# Tuning an antibody against an ODP domain-containing protein

The target is a bacterial ODP domain-containing protein: MTTVSEIAPDLFRISTFVKEFDLQFNQFLVRDEEPLLFHTGPRVMFAAVRDAVATLLNPAKVKWVGFSHLEADECGALPEWQQLAPESTAVCSLVGKGVLP

The starting antibody Fv, numbered sequentially along each chain: VH: EVQLQESGPSLVKPSQTLSLTCSVTGDSISRHSWSWIRKFPGNKLEYMGYISHKGSTKYHPSLKSRISITRDTSKNQYYLQLNSVTTEDTATYYCASGSRRVWGAGTTVTVSS VL: DIVLTQSPATLSVTPGDSVSLSCRASQSIYQDLHWYQQKSHESPRLLIKYAKRLMSGIPSRFSGSGSGTDFTLSINSVETEDFGMYFCQQDKSNHETFGGGTKLEIK

Modelled complex:
Amino acid sequence: MTTVSEIAPDLFRISTFVKEFDLQFNQFLVRDEEPLLFHTGPRVMFAAVRDAVATLLNPAKVKWVGFSHLEADECGALPEWQQLAPESTAVCSLVGKGVLP
Amino acid sequence: EVQLQESGPSLVKPSQTLSLTCSVTGDSISRHSWSWIRKFPGNKLEYMGYISHKGSTKYHPSLKSRISITRDTSKNQYYLQLNSVTTEDTATYYCASGSRRVWGAGTTVTVSS
Amino acid sequence: DIVLTQSPATLSVTPGDSVSLSCRASQSIYQDLHWYQQKSHESPRLLIKYAKRLMSGIPSRFSGSGSGTDFTLSINSVETEDFGMYFCQQDKSNHETFGGGTKLEIK
Repeated sequence: MTTVSEIAPDLFRISTFVKEFDLQFNQFLVRDEEPLLFHTGPRVMFAAVRDAVATLLNPAKVKWVGFSHLEADECGALPEWQQLAPESTAVCSLVGKGVLP
Repeated sequence: EVQLQESGPSLVKPSQTLSLTCSVTGDSISRHSWSWIRKFPGNKLEYMGYISHKGSTKYHPSLKSRISITRDTSKNQYYLQLNSVTTEDTATYYCASGSRRVWGAGTTVTVSS
Repeated sequence: DIVLTQSPATLSVTPGDSVSLSCRASQSIYQDLHWYQQKSHESPRLLIKYAKRLMSGIPSRFSGSGSGTDFTLSINSVETEDFGMYFCQQDKSNHETFGGGTKLEIK
């Protein structure tokens, strides 16, 4: 079951509990002039995440698709999102690369 | 704080090109997107187009053959050019940030012989 | 083009009244609907983004509701400074359009 929570103004958490993995998957949407989706979830979850985003804005307007690692729960639906939002750009976070301030 | 100010002619003859300047202060225009919107007599607003932070443009389809939006980052200005104007282009022209949080005061342009 | 139909065209009220302004879209625009106020001799002022998000500095008597095709701007207890034009605007795509406006005037 996928739920949407506004955790700060125009910052939304999209959460899905998947019984098969006994896991909760989270994505975050920043809703502004250049919307950012942080994490896509696994490919199998694309439709659920897309539909959750659609309650908040046109999913085709997503400009940035972000993730920290090349893992299925973070970027598994990246090709589907790039097809849906052809002007979107994938962005990988530098967090965890060991870059010191 | 960011401020926008339109400038240009208040009278343009039919078939000529309307050219307007938006001067931006308080931030670099290369960091944001910027738009042109006009208001016709009778209070009808029309979105005309924008220029992105990277300089790419998108235009309203009804204007696509006549409109050009450009910028000069060294002057911190962006521009509207509307070719082949008619009296139906008489309006108040506004520049605005892509977020619409900041607008210029507007400049009224009359197209008349 | 996505047509936004605002009604009523004119709304005459007394300060202290509560009012609702309608904006209807010709097709679903999700929550990509924004509300503006324009007073005489001023530029438009953004009141609400994404149907419901009140912008910083806008009085809490303003609120927005709706999604899809039917949207409402509400003003609880109209004040004298609220008179003027109100516009809705959609940006579901780069083909942004505005509604025809509702004039809020003193009765």

Every structure and binding effect here is computed, not measured.

Step 1. Consider heavy-chain G98L with light-chain Y50W+N94Q. Relative to the starting design, predicted affinity is sharply lowered. Light-chain Y50, in CDR-L2, rests against target R31 and hydrogen-bonds to the backbone of target D32, while the other two positions only graze the target. Tryptophan lacks tyrosine's hydroxyl, which may matter, but the variant has no reliable pose to inspect.

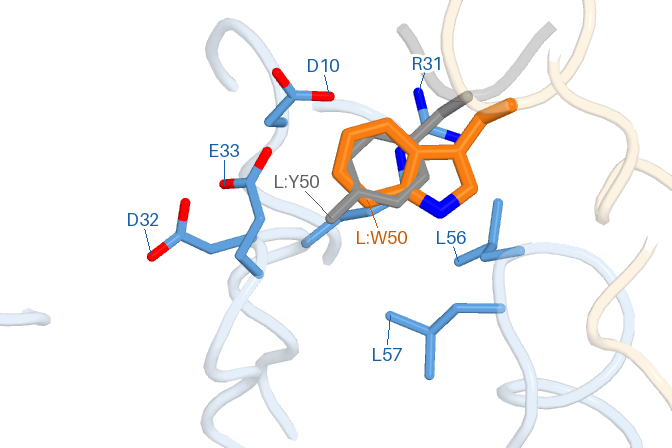
Light-chain Y50W near target R31 and D32, with the old side chain gray, the new one orange and the target's residues blue. Only one of the repeated predictions is pictured each time, with dashes for its possible hydrogen bonds; only those that persist from model to model count as bonds in the text.

Step 2. Introduce heavy-chain G98F with light-chain Y30N+Y50E and you get a steep decline in predicted binding, with no dependable pose. Light-chain Y30, in CDR-L1, lies across target A54, L57, N58 and P59. Trading both tyrosines for smaller polar residues plausibly strips away too much contact surface.

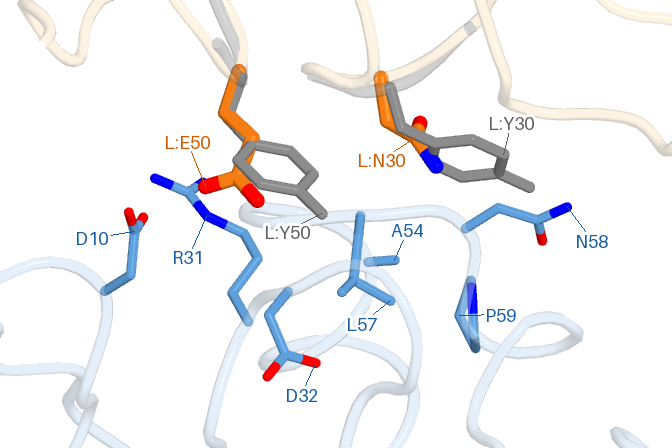
Light-chain Y50E and Y30N, overlaid on the earlier pose, near target R31, L57 and N58.

Step 3. The binder is modified through heavy-chain G98R+S99H+R101K, all in CDR-H3, and its predicted affinity rises. H99 keeps serine's contact with target E33 and adds a hydrogen bond through its own backbone. R98 only brushes E33, K101 makes no lasting contact, and heavy-chain K58 loses its salt bridge to target E87. Extra positive charge near E33 may help. This becomes the current lead.

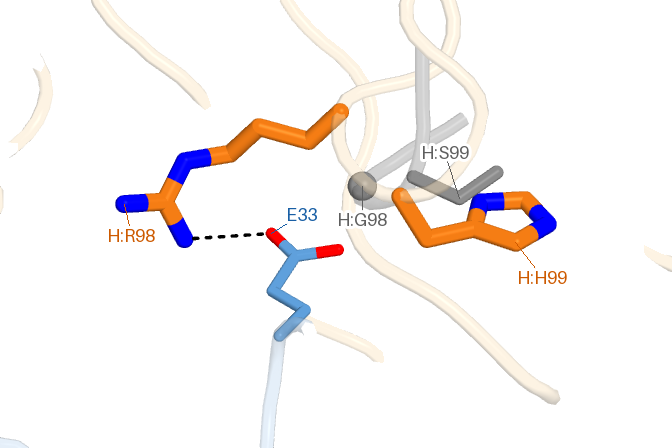
Heavy-chain S99H and G98R beside target E33.

Step 4. Consider light-chain Y30L+K49Q+Y50L+R53L. Against the current lead, predicted affinity drops a long way. Both tyrosine rings go, along with two positive charges near target D10: framework K49 and CDR-L2's R53, which forms a salt bridge with it. The variant cannot be placed reliably, so these losses are hard to separate.

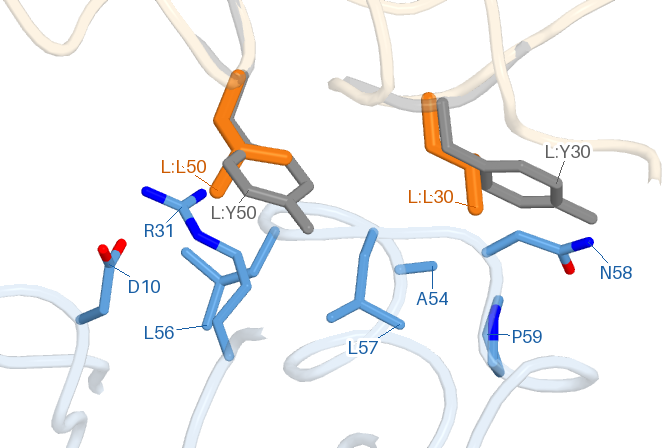
Light-chain Y30L and Y50L, overlaid on the earlier pose, near target R31, L57 and N58.

Step 5. Introduce heavy-chain R98E with light-chain Y30T+R53W and the result is much weaker predicted binding. No clear pose emerges. Possible causes include an acid placed near target E33, a smaller residue against target A54 and L57, and a bulky ring replacing the salt bridge to target D10.

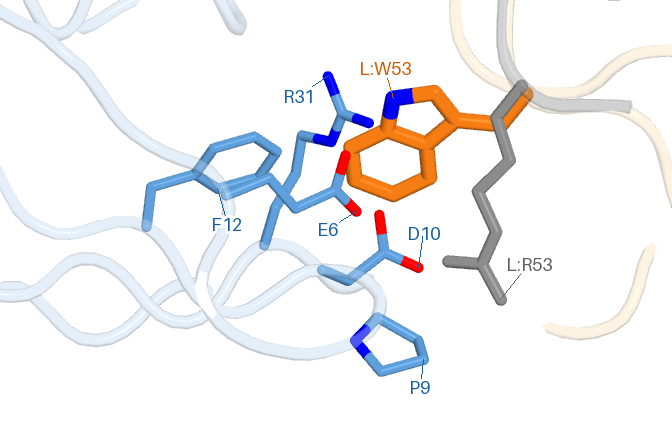
Light-chain R53W, overlaid on the earlier pose, near target E6, D10 and R31.

Step 6. With heavy-chain H53F and light-chain Y50I+R53Y, predicted affinity falls steeply and the pose becomes uncertain. Heavy-chain H53, in CDR-H2, only skims target E34 in the current lead. Suspicion therefore leans toward CDR-L2, which gives up both its ring against target R31 and its charge pairing with target D10.

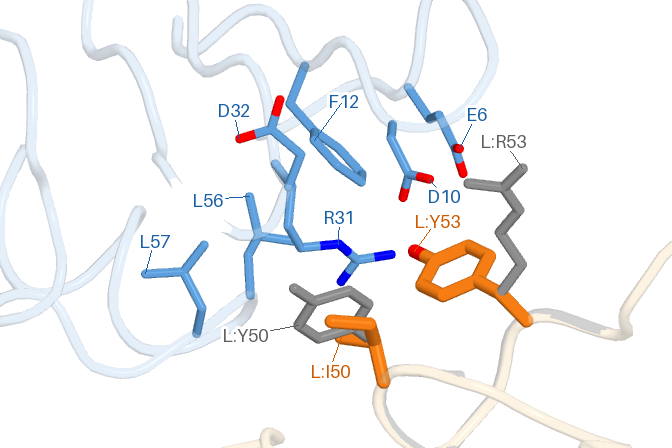
Light-chain Y50I and R53Y, overlaid on the earlier pose, near target D10 and R31.

Step 7. Consider heavy-chain S33K with light-chain Y50R+D91S. Predicted affinity is greatly lowered, with no trustworthy pose. Serine cannot keep the salt bridge between CDR-L3's D91 and target K61, and arginine at light-chain 50 would face a like charge in target R31. Either could outweigh any benefit from a CDR-H1 lysine near target E33.

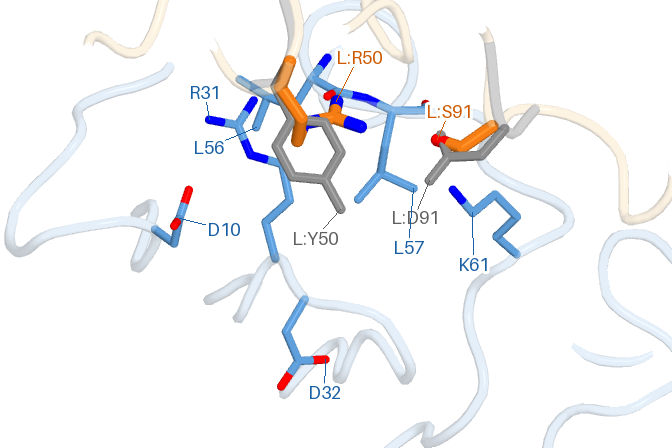
Light-chain Y50R and D91S, overlaid on the earlier pose, near target R31 and K61.

Step 8. Introduce light-chain Y30F+D32Y+Y50K and you get a large decline in modelled binding. Light-chain D32, in CDR-L1, touches target L57, hydrogen-bonds to the N58 backbone and pairs with K61. Tyrosine may crowd that spot, and lysine may repel target R31, though the pose is too uncertain to confirm either.

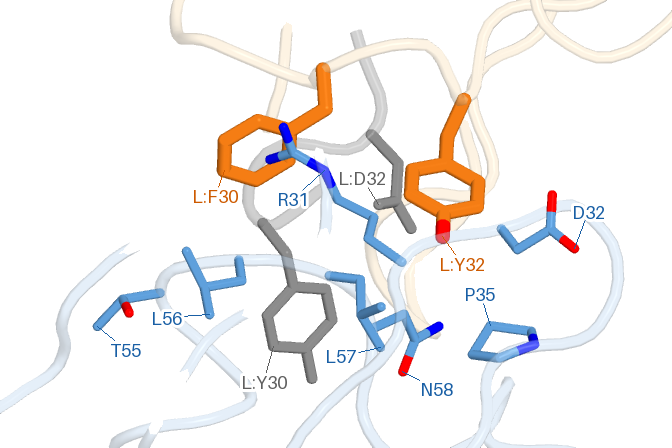
Light-chain D32Y and Y30F near target L56, L57 and N58.

Step 9. The binder is modified through heavy-chain R98G+H99S and light-chain Y30F+K92R, and its predicted affinity holds about steady. The pose shifts: light-chain F30 meets target T55, and R92, in CDR-L3, adds a hydrogen bond to the target A54 backbone. The heavy chain gains hydrogen bonds to target E34, K63 and E87, while light-chain D32 loses its salt bridge to K61. Gains and losses appear to cancel, and the current lead stays.

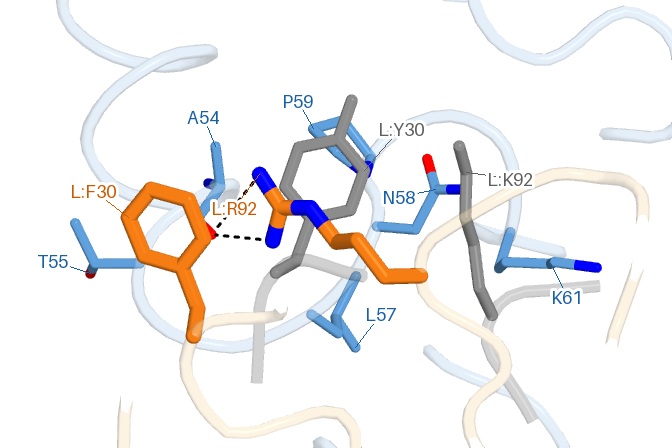
Light-chain Y30F and K92R near target A54, T55 and N58.

Step 10. Consider heavy-chain H99S with light-chain D32S+K92I. Predicted affinity is raised, making this the current lead. Light-chain S32 and I92 give up their predecessors' hydrogen bonds to target N58 and only brush that stretch, and the salt bridge from position 32 goes too. The binder resettles: heavy-chain S99 hydrogen-bonds to the target E33 backbone, R31 reaches target K63, and S52 and H53 engage target E87. A looser light-chain grip may let the heavy chain sit better.

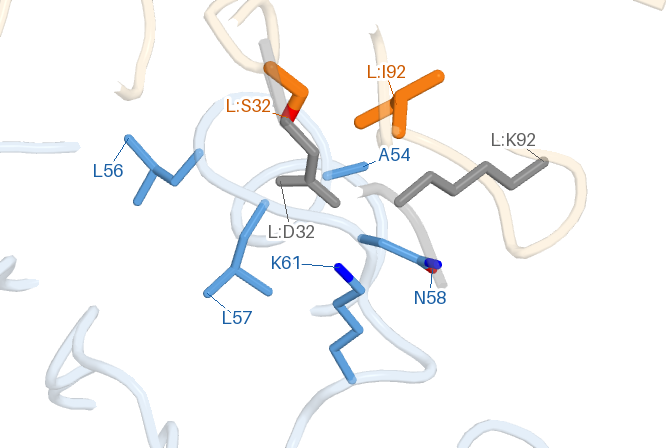
Light-chain D32S and K92I near target L57, N58 and K61.

Step 11. Introduce heavy-chain R31N with light-chain S32N+E96Q and predicted binding declines sharply. Heavy-chain N31, in CDR-H1, keeps the backbone hydrogen bond to target K63, and light-chain N32 stays in slight contact. The clearest loss is in CDR-L3, where neutral glutamine cannot keep E96's salt bridge to target K61. Light-chain Y30 also slips off target A54.

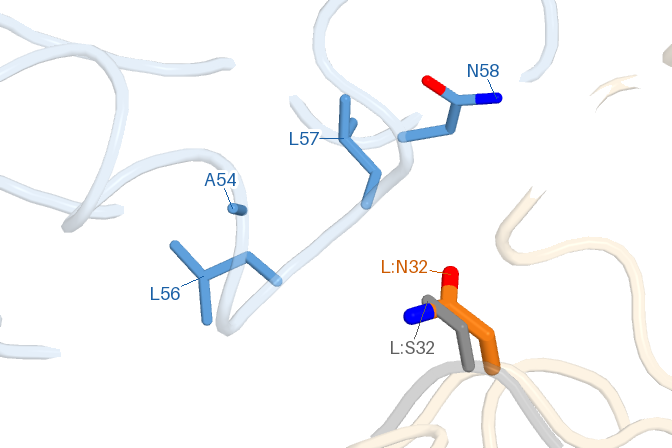
Light-chain S32N near target A54, L56, L57 and N58.

Step 12. With heavy-chain H32K+K54I and light-chain Y30T, predicted affinity falls. In CDR-H2, I54 still touches target E87 but loses lysine's hydrogen bond to the S88 backbone, and isoleucine is a poor match for an acidic neighbor. New contacts apparently fail to compensate: heavy-chain K32 against target E34, heavy-chain Y50 bonding to E87, and light-chain T30 bonding to the target A54 backbone.

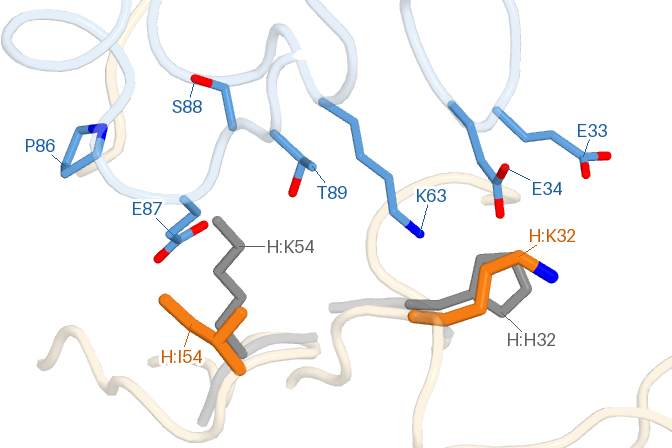
Heavy-chain K54I and H32K near target E34, E87 and S88.

Step 13. Consider heavy-chain R98I with light-chain K52T+S93D+H95P. Predicted affinity is lowered. Heavy-chain R98 leans on target K61 despite their like charges, whereas isoleucine makes no lasting contact. Its neighbors S99 and R100 also lose their hydrogen bond and salt bridge to target E33, although light-chain K49 picks up that acid. The substituted light-chain positions hardly meet the target, so a loosened CDR-H3 is the likelier explanation.

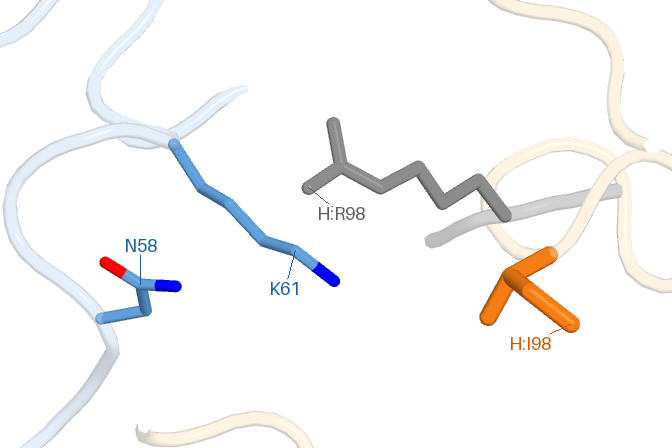
Heavy-chain R98I near target N58 and K61.

Step 14. Introduce heavy-chain Y50F+R100I with light-chain R53L+I92T and you get far weaker predicted binding, without a dependable pose. Two arginines become hydrophobic: heavy-chain R100, paired with target E33, and light-chain R53, paired with target E6 and D10. Leaving those acids without partners may be the cost, since the other two positions make only glancing contact.

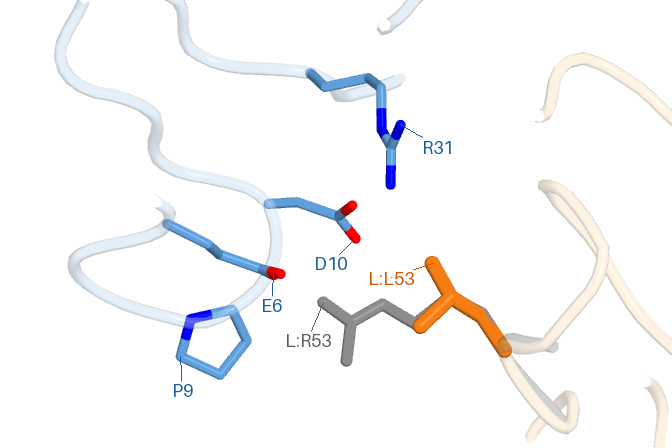
Light-chain R53L, overlaid on the earlier pose, near target E6, D10 and R31.

Step 15. The binder is modified through heavy-chain S52G and light-chain Y30H+Y50W+N94L, and its predicted affinity falls a long way. Light-chain W50 keeps target R31 but loses L57, H30 keeps T55 but loses A54, and L94 swaps a hydrogen bond to N58 for contact with A60. Heavy-chain G52 scarcely reaches target E87. Its neighbors gain hydrogen bonds there, seemingly too little to offset the light-chain losses.

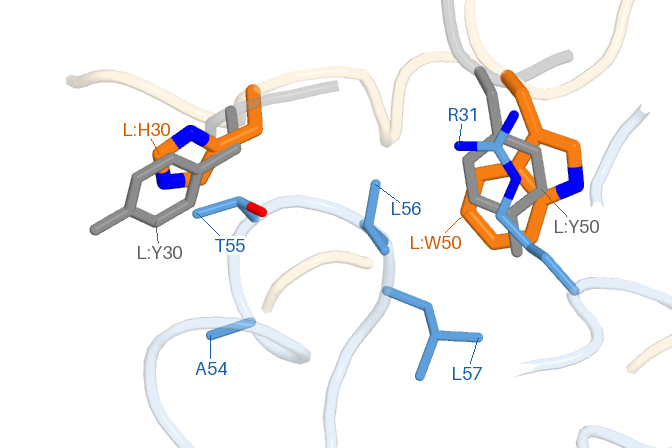
Light-chain Y50W and Y30H near target R31, A54, T55 and L57.

Step 16. Consider heavy-chain S52Q with light-chain S32R+K49I. Predicted affinity is much lower, and the pose is unresolved. Two small serines, one against target E87 and one beside target L56 to N58, become long side chains that may not fit. The arginine could also repel target K61, while K49I removes a charge near target D10.

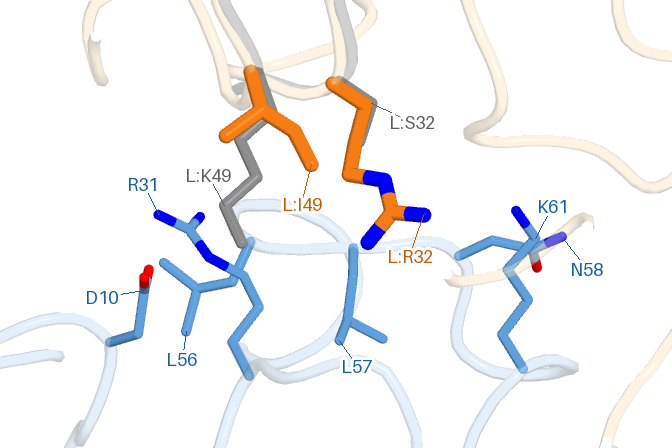
Light-chain S32R and K49I, overlaid on the earlier pose, near target D10, L57 and K61.

Step 17. Introduce heavy-chain S56N+S99T+K101R with light-chain R53S and you get an improvement in predicted binding, and a new current lead. In CDR-H2, N56 keeps serine's hydrogen bond to target E87 and adds packing, while K54 gains a hydrogen bond to the target P86 backbone. Heavy-chain T99 stays against target E33 without serine's hydrogen bond, and R101 remains near target K61. Light-chain S53 sheds the salt bridges to target E6 and D10, but also a like-charge encounter with target R31. Those bridges prove dispensable here, though no single substitution can claim the gain.

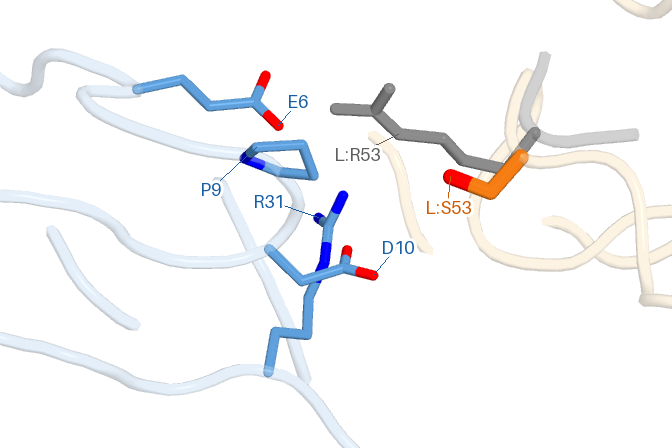
Light-chain R53S near target E6, D10 and R31.

Step 18. With heavy-chain R100K and light-chain Y30L+Y50F+S93L, predicted affinity falls steeply and no reliable pose remains. Lysine keeps the charge facing target E33 but lacks arginine's broad, flat tip. Light-chain 30 loses its ring against target A54 and T55, and 50 loses its hydroxyl near target R31 and L57. Any of these could contribute, while S93 only grazes target N58.

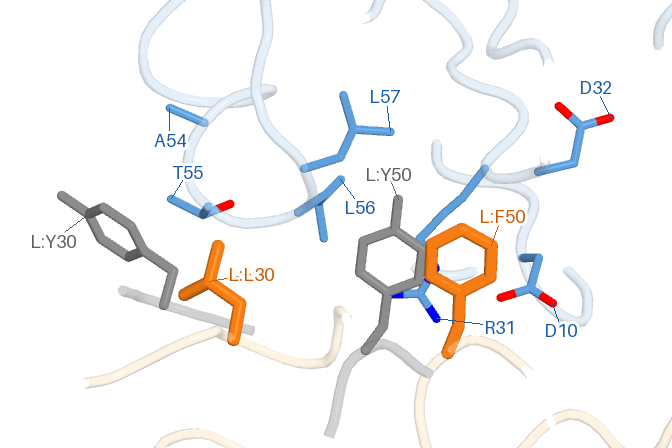
Light-chain Y30L and Y50F near target R31, A54, T55 and L57.

The best design comes from step 17, with a confidently modelled interface and much stronger predicted binding than the start. It carries heavy-chain S56N+G98R+S99T and light-chain D32S+R53S+K92I: VH: EVQLQESGPSLVKPSQTLSLTCSVTGDSISRHSWSWIRKFPGNKLEYMGYISHKGNTKYHPSLKSRISITRDTSKNQYYLQLNSVTTEDTATYYCASRTRRVWGAGTTVTVSS VL: DIVLTQSPATLSVTPGDSVSLSCRASQSIYQSLHWYQQKSHESPRLLIKYAKSLMSGIPSRFSGSGSGTDFTLSINSVETEDFGMYFCQQDISNHETFGGGTKLEIK

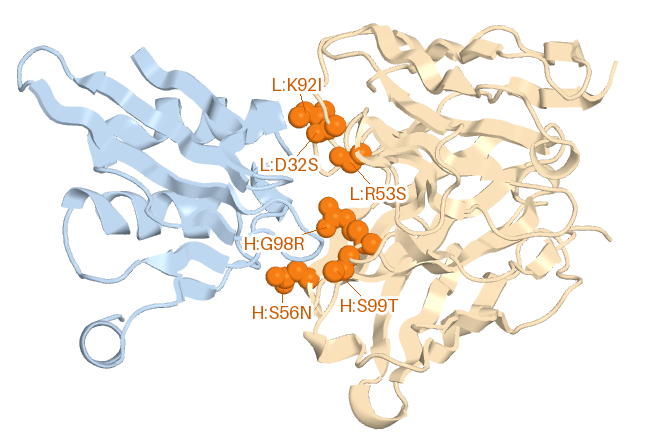
The final complex, with the target pale blue, the binder pale orange and side chains that differ from the start as orange spheres.

The predictions favor matching this target's charged residues one patch at a time. Target E33 takes heavy-chain R100, with serine or threonine alongside at 99. Target K61 takes two acids, light-chain D91 and E96. The loop around target E87 suits a polar CDR-H2, with heavy-chain S52, H53, K54 and N56 supplying hydrogen bonds. Every improved design also keeps heavy-chain R98, despite its closeness to K61.

Two light-chain tyrosines supply packing: Y50 against target R31 and L57, and Y30 against the helical A54 and T55. Every variant replacing light-chain Y50 fares far worse, while position 30 tolerates phenylalanine in one combination. Light-chain Q31 and N94 add hydrogen bonds to target R31 and N58.

The predictions argue against neutralizing the partners of E33 and K61, enlarging light-chain 32, or putting large hydrophobic residues at light-chain 53, where serine is accepted. Because substitutions always come in groups, these preferences are inferences from combinations.